The target was an IPT/TIG domain of human Plexin-B3, a semaphorin receptor. The site combined β-strands with neighbouring loops, and the binder was a 126-residue nanobody.

Target sequence: ARPYRLKPGHVLDVEGEGLNLGISKEEVRVHIGRGECLVKTLTRTHLYCEPPAHAPQPANGSGLPQFVVQMGNVQLALGPVQYEAE

Starting nanobody: EVQLVESGGGLVQPGGSLRLSCAASGFTFSDHTLSWVRQAPGKGLEWIGRIGPGGGTYYNPSLKSLVTISRDNSKNTLYLQMNSLRAEDTATYYCARNPPYYLTSHDDDLGGLAYWGQGTTVTVSS

Co-folded model of the target and the binder:
Amino acid sequence: ARPYRLKPGHVLDVEGEGLNLGISKEEVRVHIGRGECLVKTLTRTHLYCEPPAHAPQPANGSGLPQFVVQMGNVQLALGPVQYEAE
Amino acid sequence: EVQLVESGGGLVQPGGSLRLSCAASGFTFSDHTLSWVRQAPGKGLEWIGRIGPGGGTYYNPSLKSLVTISRDNSKNTLYLQMNSLRAEDTATYYCARNPPYYLTSHDDDLGGLAYWGQGTTVTVSS
């Protein structure tokens, strides 16, 4: 699958259904590799987070860092992120 | 099993209009985001746009003035309305289902598309 191409200065948007079911935005953690994407907004259909300014190290070995949403005991792995140059 | 079947392609004159359909089955249609993608002969894939479960749409900015995406959840059908067609719009058009949860952008959302139809071919020629 193609990596998600993150433009400089942009926030990340996770779309789905039921994202806030039984959980608050303070309980959701989002990781890009070893870095954290800071959750700003959580609605039923969208999660917005602010990523680190620079590409984090991958959590497991080499390659692109993976985007992972942790919601309590549930983990959603949403694929690799490629930071674009300006 | 998940199936997406495009239809409505054909030959159309420049300046004309065409509506493509994508019949969906094997999943709860109303819960999913769906995308249209096209591929012109000899070119790479180009994301056209998507429509979410609540009806919100996002489009490739270069195509926004030419297309409208809609859905009819009662018929499990996704639509692409194309207007003012030009020769460069000649392509195979595919519908695809986005994953239940995915990273999205406003202007290019090819990442993570999981299930694809076989495509329907549109030829714009006089």
């Amino acid at each position: 699958a193609r990596p998600y191409r993150l433009k400089p200065g942009h926030v990340l948007d996770v779309e789905g259904e039921g994202l806030n079911l039984g959980i608050s935005k303070e309980e959701v953690r989002v990781h890009i590799g070893r870095g954290e994407c800071l959750v700003k907004t959580l609605t039923r259909t969208h999660l917005y987070c602010e990523p680190p300014a620079h590409a984090p190290q991958p959590a497991n070995g080499s390659g692109l860092p993976q985007f992972v949403v942790q919601m309590g005991n549930v983990q959603l792995a949403l694929g690799p992120v490629q930071y674009e140059a300006e | 099993e998940v199936q997406l079947v495009e239809s409505g392609g054909g030959l159309v004159q420049p300046g004309g209009s065409l509506r493509l359909s994508c019949a969906a089955s094997g999943f709860t249609f109303s819960d999913h985001t769906l995308s249209w993608v096209r591929q012109a002969p000899g070119k790479g894939l180009e994301w056209i746009g998507r429509i979410g479960p609540g009806g919100g749409t996002y489009y490739n900015p270069s195509l926004k003035s030419l297309v409208t995406i809609s859905r009819d959840n009662s018929k499990n059908t996704l639509y692409l309305q194309m207007n003012s067609l030009r020769a460069e719009d000649t392509a195979t058009y595919y519908c695809a289902r986005n994953p239940p949860y995915y990273l999205t952008s406003h202007d290019d959302d090819l990442g993570g598309l999981a299930y694809w139809g076989q495509g329907t071919t549109v030829t714009v020629s006089s």

The site included the target's acidic D13, E15 and E17 and a hydrophobic patch at Y4, L12 and F67. Numbering is sequential along each chain rather than by an antibody scheme, and all replacements were in the nanobody. The structures and binding outcomes were all computed, with no affinity measurements behind them.

## Design 1: D31→S + P100→E + Y102→F

In CDR1, D31 grazed target E17. In CDR3, P100 skimmed target E15, G16 and E17, while Y102 packed against E15 and hydrogen-bonded to it through backbone and side chain.

Predicted binding was stronger, and this became the baseline. F102 kept the backbone bond and packing, S31 rested against target E17, and E100 stayed peripheral. Removing an acid beside E17 may have helped, though no replacement was isolated.

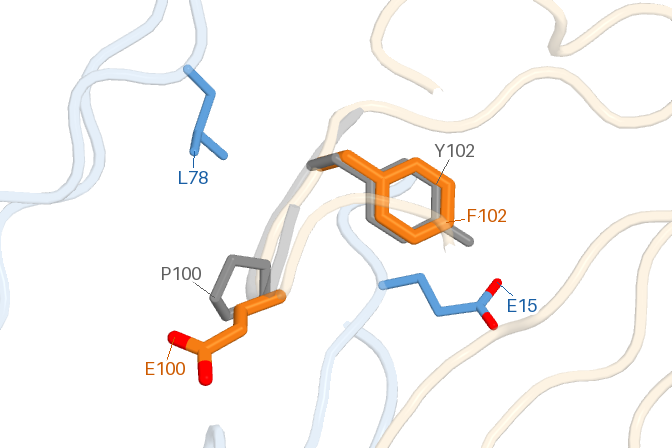
Y102→F and P100→E with target E15 and L78; old side chains are gray, new ones orange and target residues blue. Here and below, any dashes link polar atoms that lie close in one sampled model; the discussion ignores those that don't recur across predictions.

## Design 2: P53→S + G56→N

In CDR2, P53 lay against target E17, and G56 had no lasting contact.

The pair strengthened predicted binding and was carried forward. S53 hydrogen-bonded to target E17, while N56 just reached target H46. Serine can donate a hydrogen bond to a carboxylate and proline cannot, which plausibly contributed.

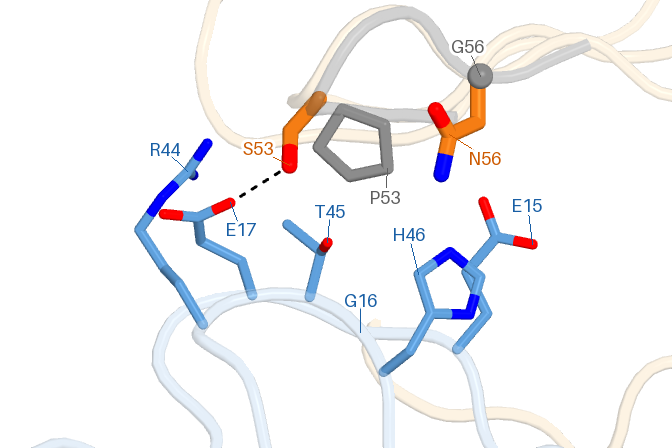
P53→S and G56→N with target E15, E17 and H46.

## Design 3: T33→S + A114→D

T33 in CDR1 hydrogen-bonded to target E15, whereas A114 in CDR3 had no regular partner.

Predicted binding was essentially unchanged, so the baseline stayed. S33 kept the bond and D114 remained uninvolved, suggesting that threonine's methyl group was dispensable here.

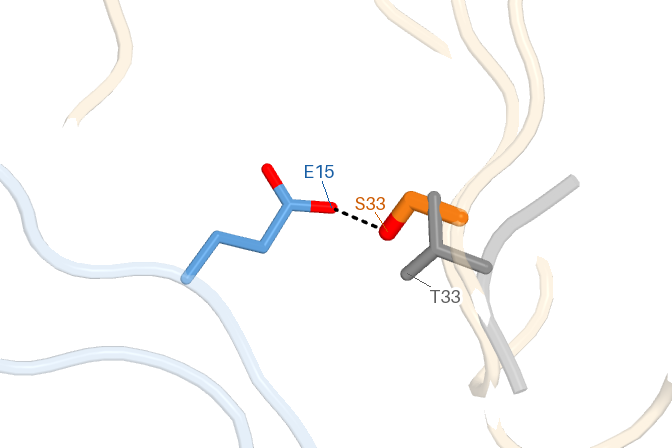
T33→S with target E15.

## Design 4: S31→D + T33→S

In the baseline, S31 lightly touched target E17, and T33 bonded to target E15.

Predicted binding was far weaker, with no reliable placement of the nanobody. Since S33 had just been tolerated, repulsion between D31 and target E17 was the likelier cause. The starting nanobody had docked with D31, however, so any penalty probably depended on context, perhaps the added acid at binder E100.

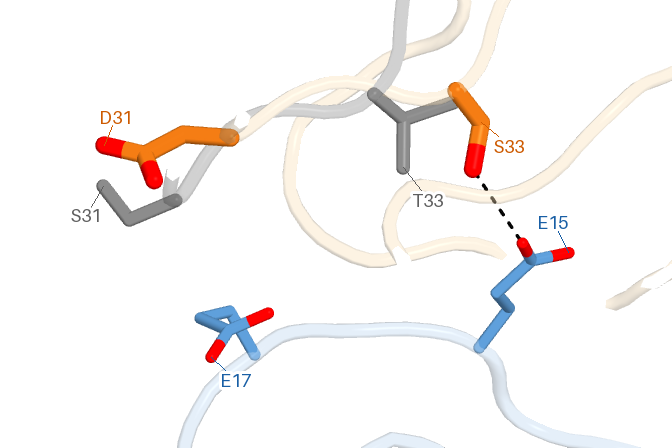
S31→D and T33→S with target E15 and E17.

## Design 5: Y58→A + D107→Y

Y58 in CDR2 brushed target E15 and H46. D107 in CDR3, initially salt-bridged to target K7, had no persistent contact in the baseline.

The result was much weaker predicted binding and no trustworthy arrangement of the complex. Those sparse contacts did not explain the drop, although either residue might have supported loop shape.

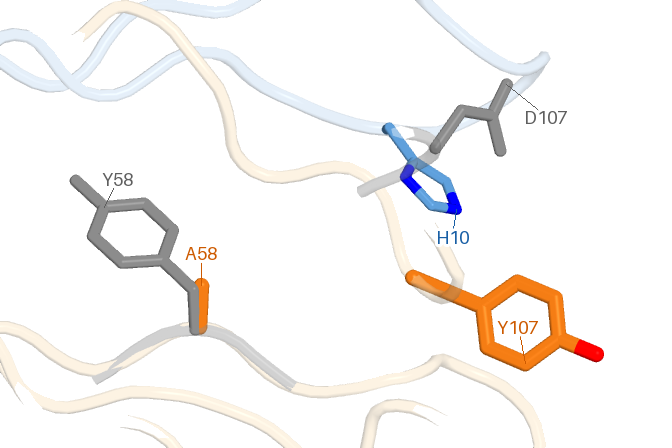
Y58→A and D107→Y with target H10, the two binders superimposed.

## Design 6: Y58→L + S105→M

Both residues were at the fringe, Y58 beside target E15 and H46, and CDR3's S105 beside target Y4.

Predicted binding weakened sharply, leaving the docking uncertain. Both designs lacking Y58 had now fared badly, hinting that its aromatic ring mattered, but each carried a second replacement.

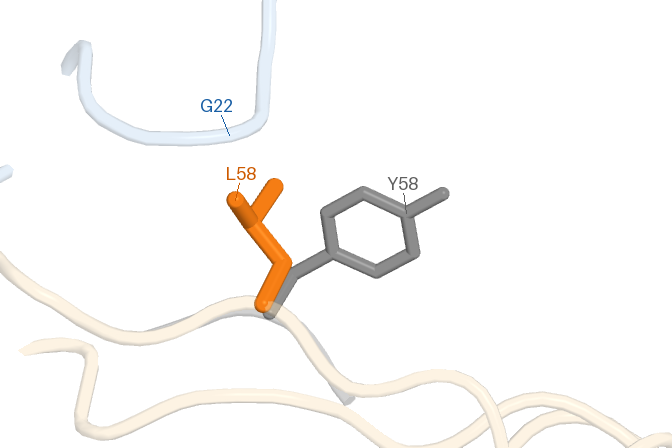
Y58→L with target G22, the two binders superimposed.

## Design 7: D107→Q + D108→V

D107 lacked a stable partner, while its CDR3 neighbour D108 leaned on target R2.

This design was predicted to bind far more weakly, and no dependable complex emerged. Removing two negative charges may have reduced attraction to target R2 or changed the conformation of CDR3.

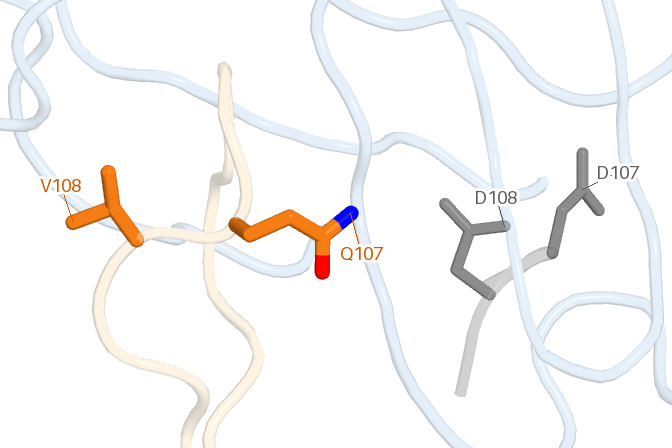
D107→Q and D108→V, the two binders superimposed.

## Design 8: S105→N + G111→S

Within CDR3, S105 made glancing contact with target Y4, and G111 had no steady partner.

Stronger predicted binding made this the new baseline. N105 packed against target Y4, S111 grazed target R2, and binder Y58 gained a hydrogen bond to target H46. The larger amide may have covered the tyrosine better, while replacing glycine may have steadied the loop.

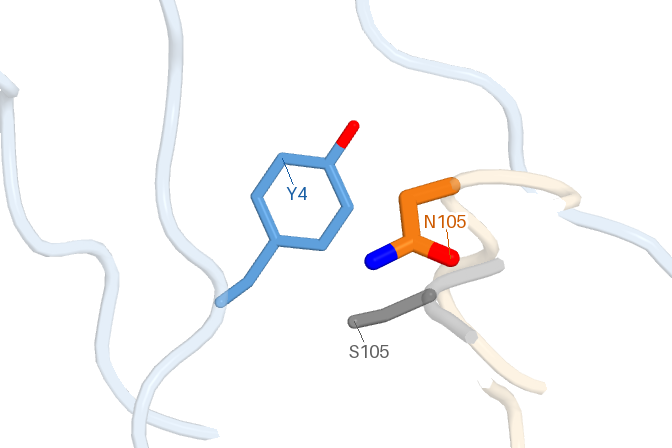
S105→N with target Y4.

## Design 9: G54→Q + L103→R

G54 in CDR2 skimmed target R44 and T45. L103 in CDR3 nestled against target Y4, L12 and F67.

Modelled binding was far weaker, without a convincing docked position. A charged arginine probably suited that hydrophobic patch poorly, though crowding from Q54 could also have contributed.

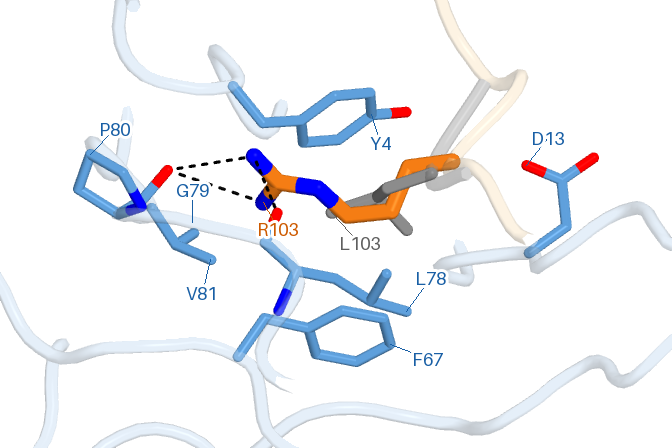
L103→R with target Y4, F67, L78 and V81.

## Design 10: E100→R + F102→Y + T104→P

E100 lay loosely along target E15 to E17. F102 and T104 packed against target E15 and D13 respectively, each forming a backbone-to-backbone hydrogen bond with its partner.

Predicted binding became much weaker, and the new contacts could not be assigned. Proline lacks a backbone NH and fits strand pairing poorly, making P104 a natural suspect. Y102 had already been compatible with docking at the start.

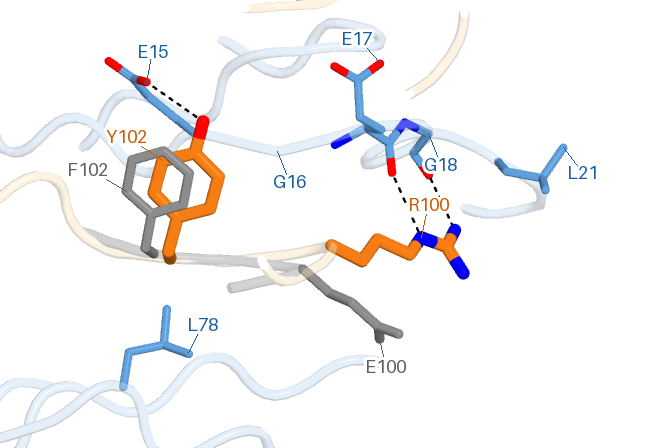
E100→R and F102→Y with target E15, G16 and E17.

## Design 11: H106→R + D108→W

H106 in CDR3 hydrogen-bonded to target D13, while D108 had no lasting contact in this baseline.

Predicted binding was probably weaker, and neither replacement was kept. Neither new side chain engaged the target consistently. Losing the histidine's bond may have cost something, even though binder T104 gained hydrogen bonds to target D13.

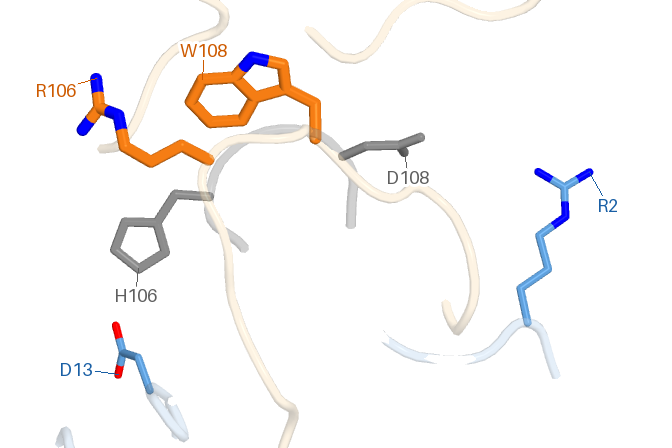
H106→R and D108→W with target R2 and D13.

## Design 12: T33→S + G52→D

Target E15 accepted a hydrogen bond from T33 and was only brushed by CDR2's G52.

Little changed in predicted binding, and the baseline stood. S33 preserved the bond. D52 hydrogen-bonded to target H46 but pressed its negative charge against target E15, so gain and penalty may have cancelled.

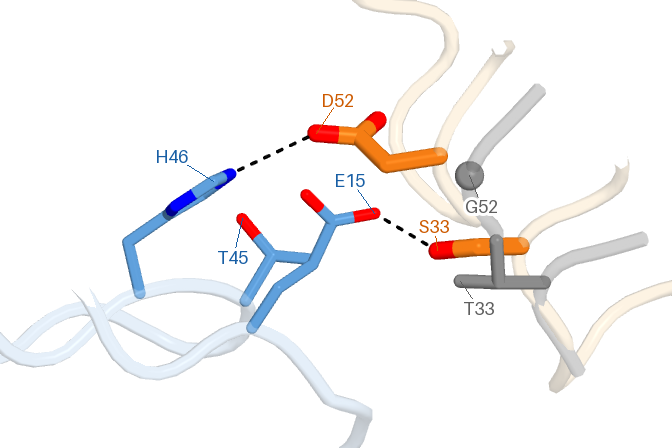
G52→D and T33→S with target E15, T45 and H46.

## Design 13: R50→H + Y101→N + T104→I

R50 in CDR2 formed a salt bridge with target E15. In CDR3, Y101 covered target G16, L19 and L76 and bonded to the E17 backbone, while T104 paired with target D13.

Far weaker binding was predicted, with no credible binding geometry. Histidine is shorter than arginine and mostly neutral, and asparagine lacks tyrosine's broad ring, so both the bridge and the packing plausibly suffered. The effect of I104 could not be separated.

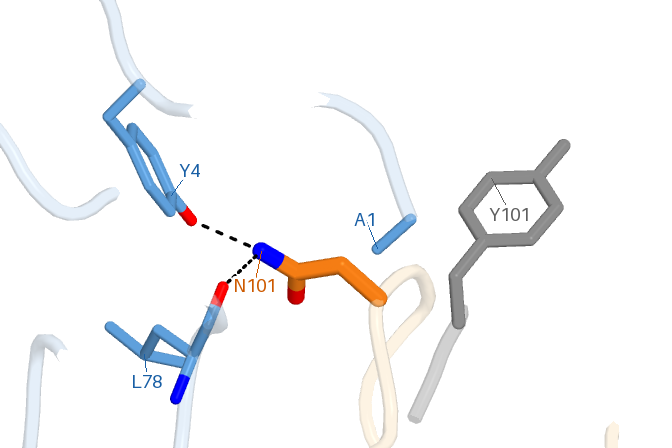
Y101→N with target A1, Y4 and L78, the two binders superimposed.

## Design 14: E100→L + T104→P

E100 sat at the margin of target E15 to E17, and T104 held target D13 through packing and a backbone bond.

Predicted binding was much weaker, and the nanobody's placement was unresolved. This again suggested that proline disrupted backbone pairing, although both proline designs also removed E100.

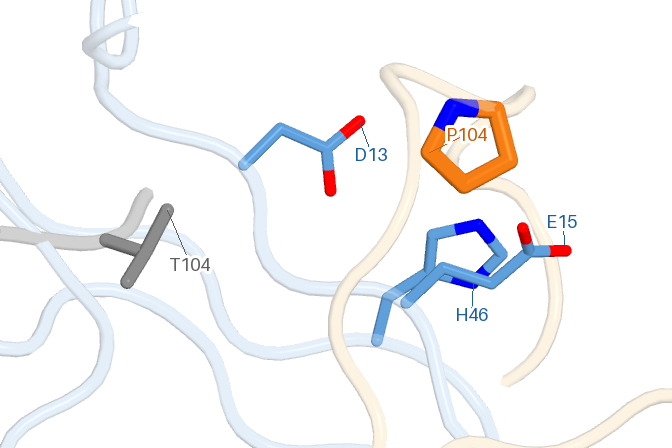
T104→P with target D13, E15 and H46, the two binders superimposed.

## Design 15: T104→N + N105→Y

T104 paired with the backbone of target D13, and N105 rested on target Y4.

Predicted binding came out weaker, so the baseline remained. N104 kept the pairing and added hydrogen bonds to target D13 and E15. Y105 packed against target R2 and Y4 and bonded to the R2 backbone. Binder H106 lost its bond to target D13, which may have mattered, but the otherwise richer contacts did not explain the decline.

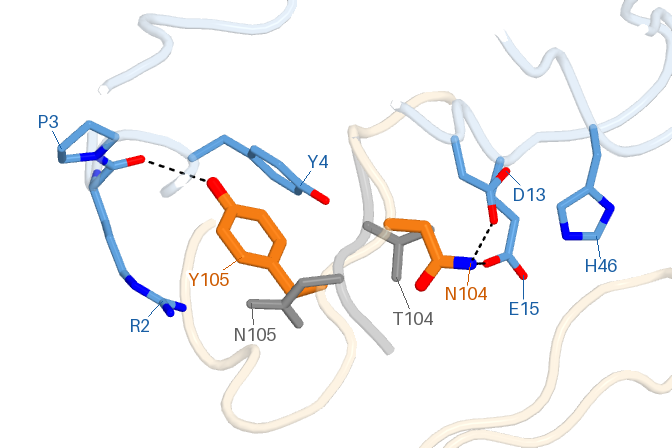
T104→N and N105→Y with target R2, Y4, D13 and E15.

## The resulting nanobody and its interface

Design 8 was best overall, carrying D31→S + P53→S + G56→N + P100→E + Y102→F + S105→N + G111→S. Its predicted binding was far stronger than the starting nanobody's, with moderate confidence in the modelled interface.

Final nanobody: EVQLVESGGGLVQPGGSLRLSCAASGFTFSSHTLSWVRQAPGKGLEWIGRIGSGGNTYYNPSLKSLVTISRDNSKNTLYLQMNSLRAEDTATYYCARNPEYFLTNHDDDLSGLAYWGQGTTVTVSS

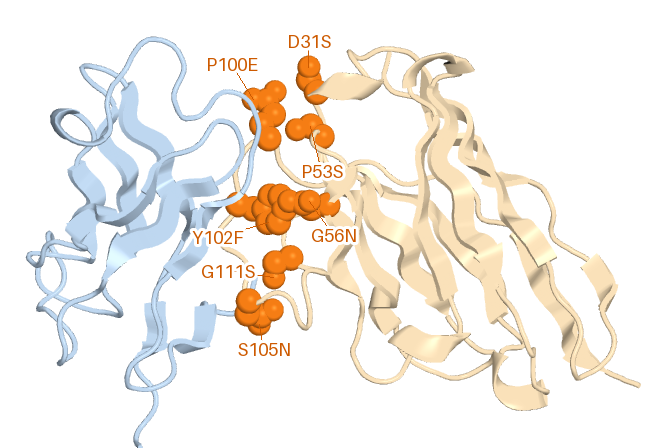
The whole final complex, with the target pale blue, the binder pale orange and side chains differing from the start as orange spheres.

The predictions favored a CDR3 whose backbone paired with target E15 and D13 through F102 and T104. Alongside these, aromatic Y101 covered target L19 and L76, and hydrophobic L103 met target Y4, L12 and F67.

The target's acids were served by a positive R50 and a small hydroxyl residue at binder position 33 for E15, by S53 for E17, and by H106 for D13. At the edges, the favored binder had Y58 bonding to target H46 and N105 against target Y4.

Because replacements always came in groups, the cautions are inferences. The predictions argued against proline at binder position 104, a charge at 103, an acid at 31, and removing R50, Y58, Y101 or the D107/D108 pair. Extra contacts alone did not ensure stronger predicted binding.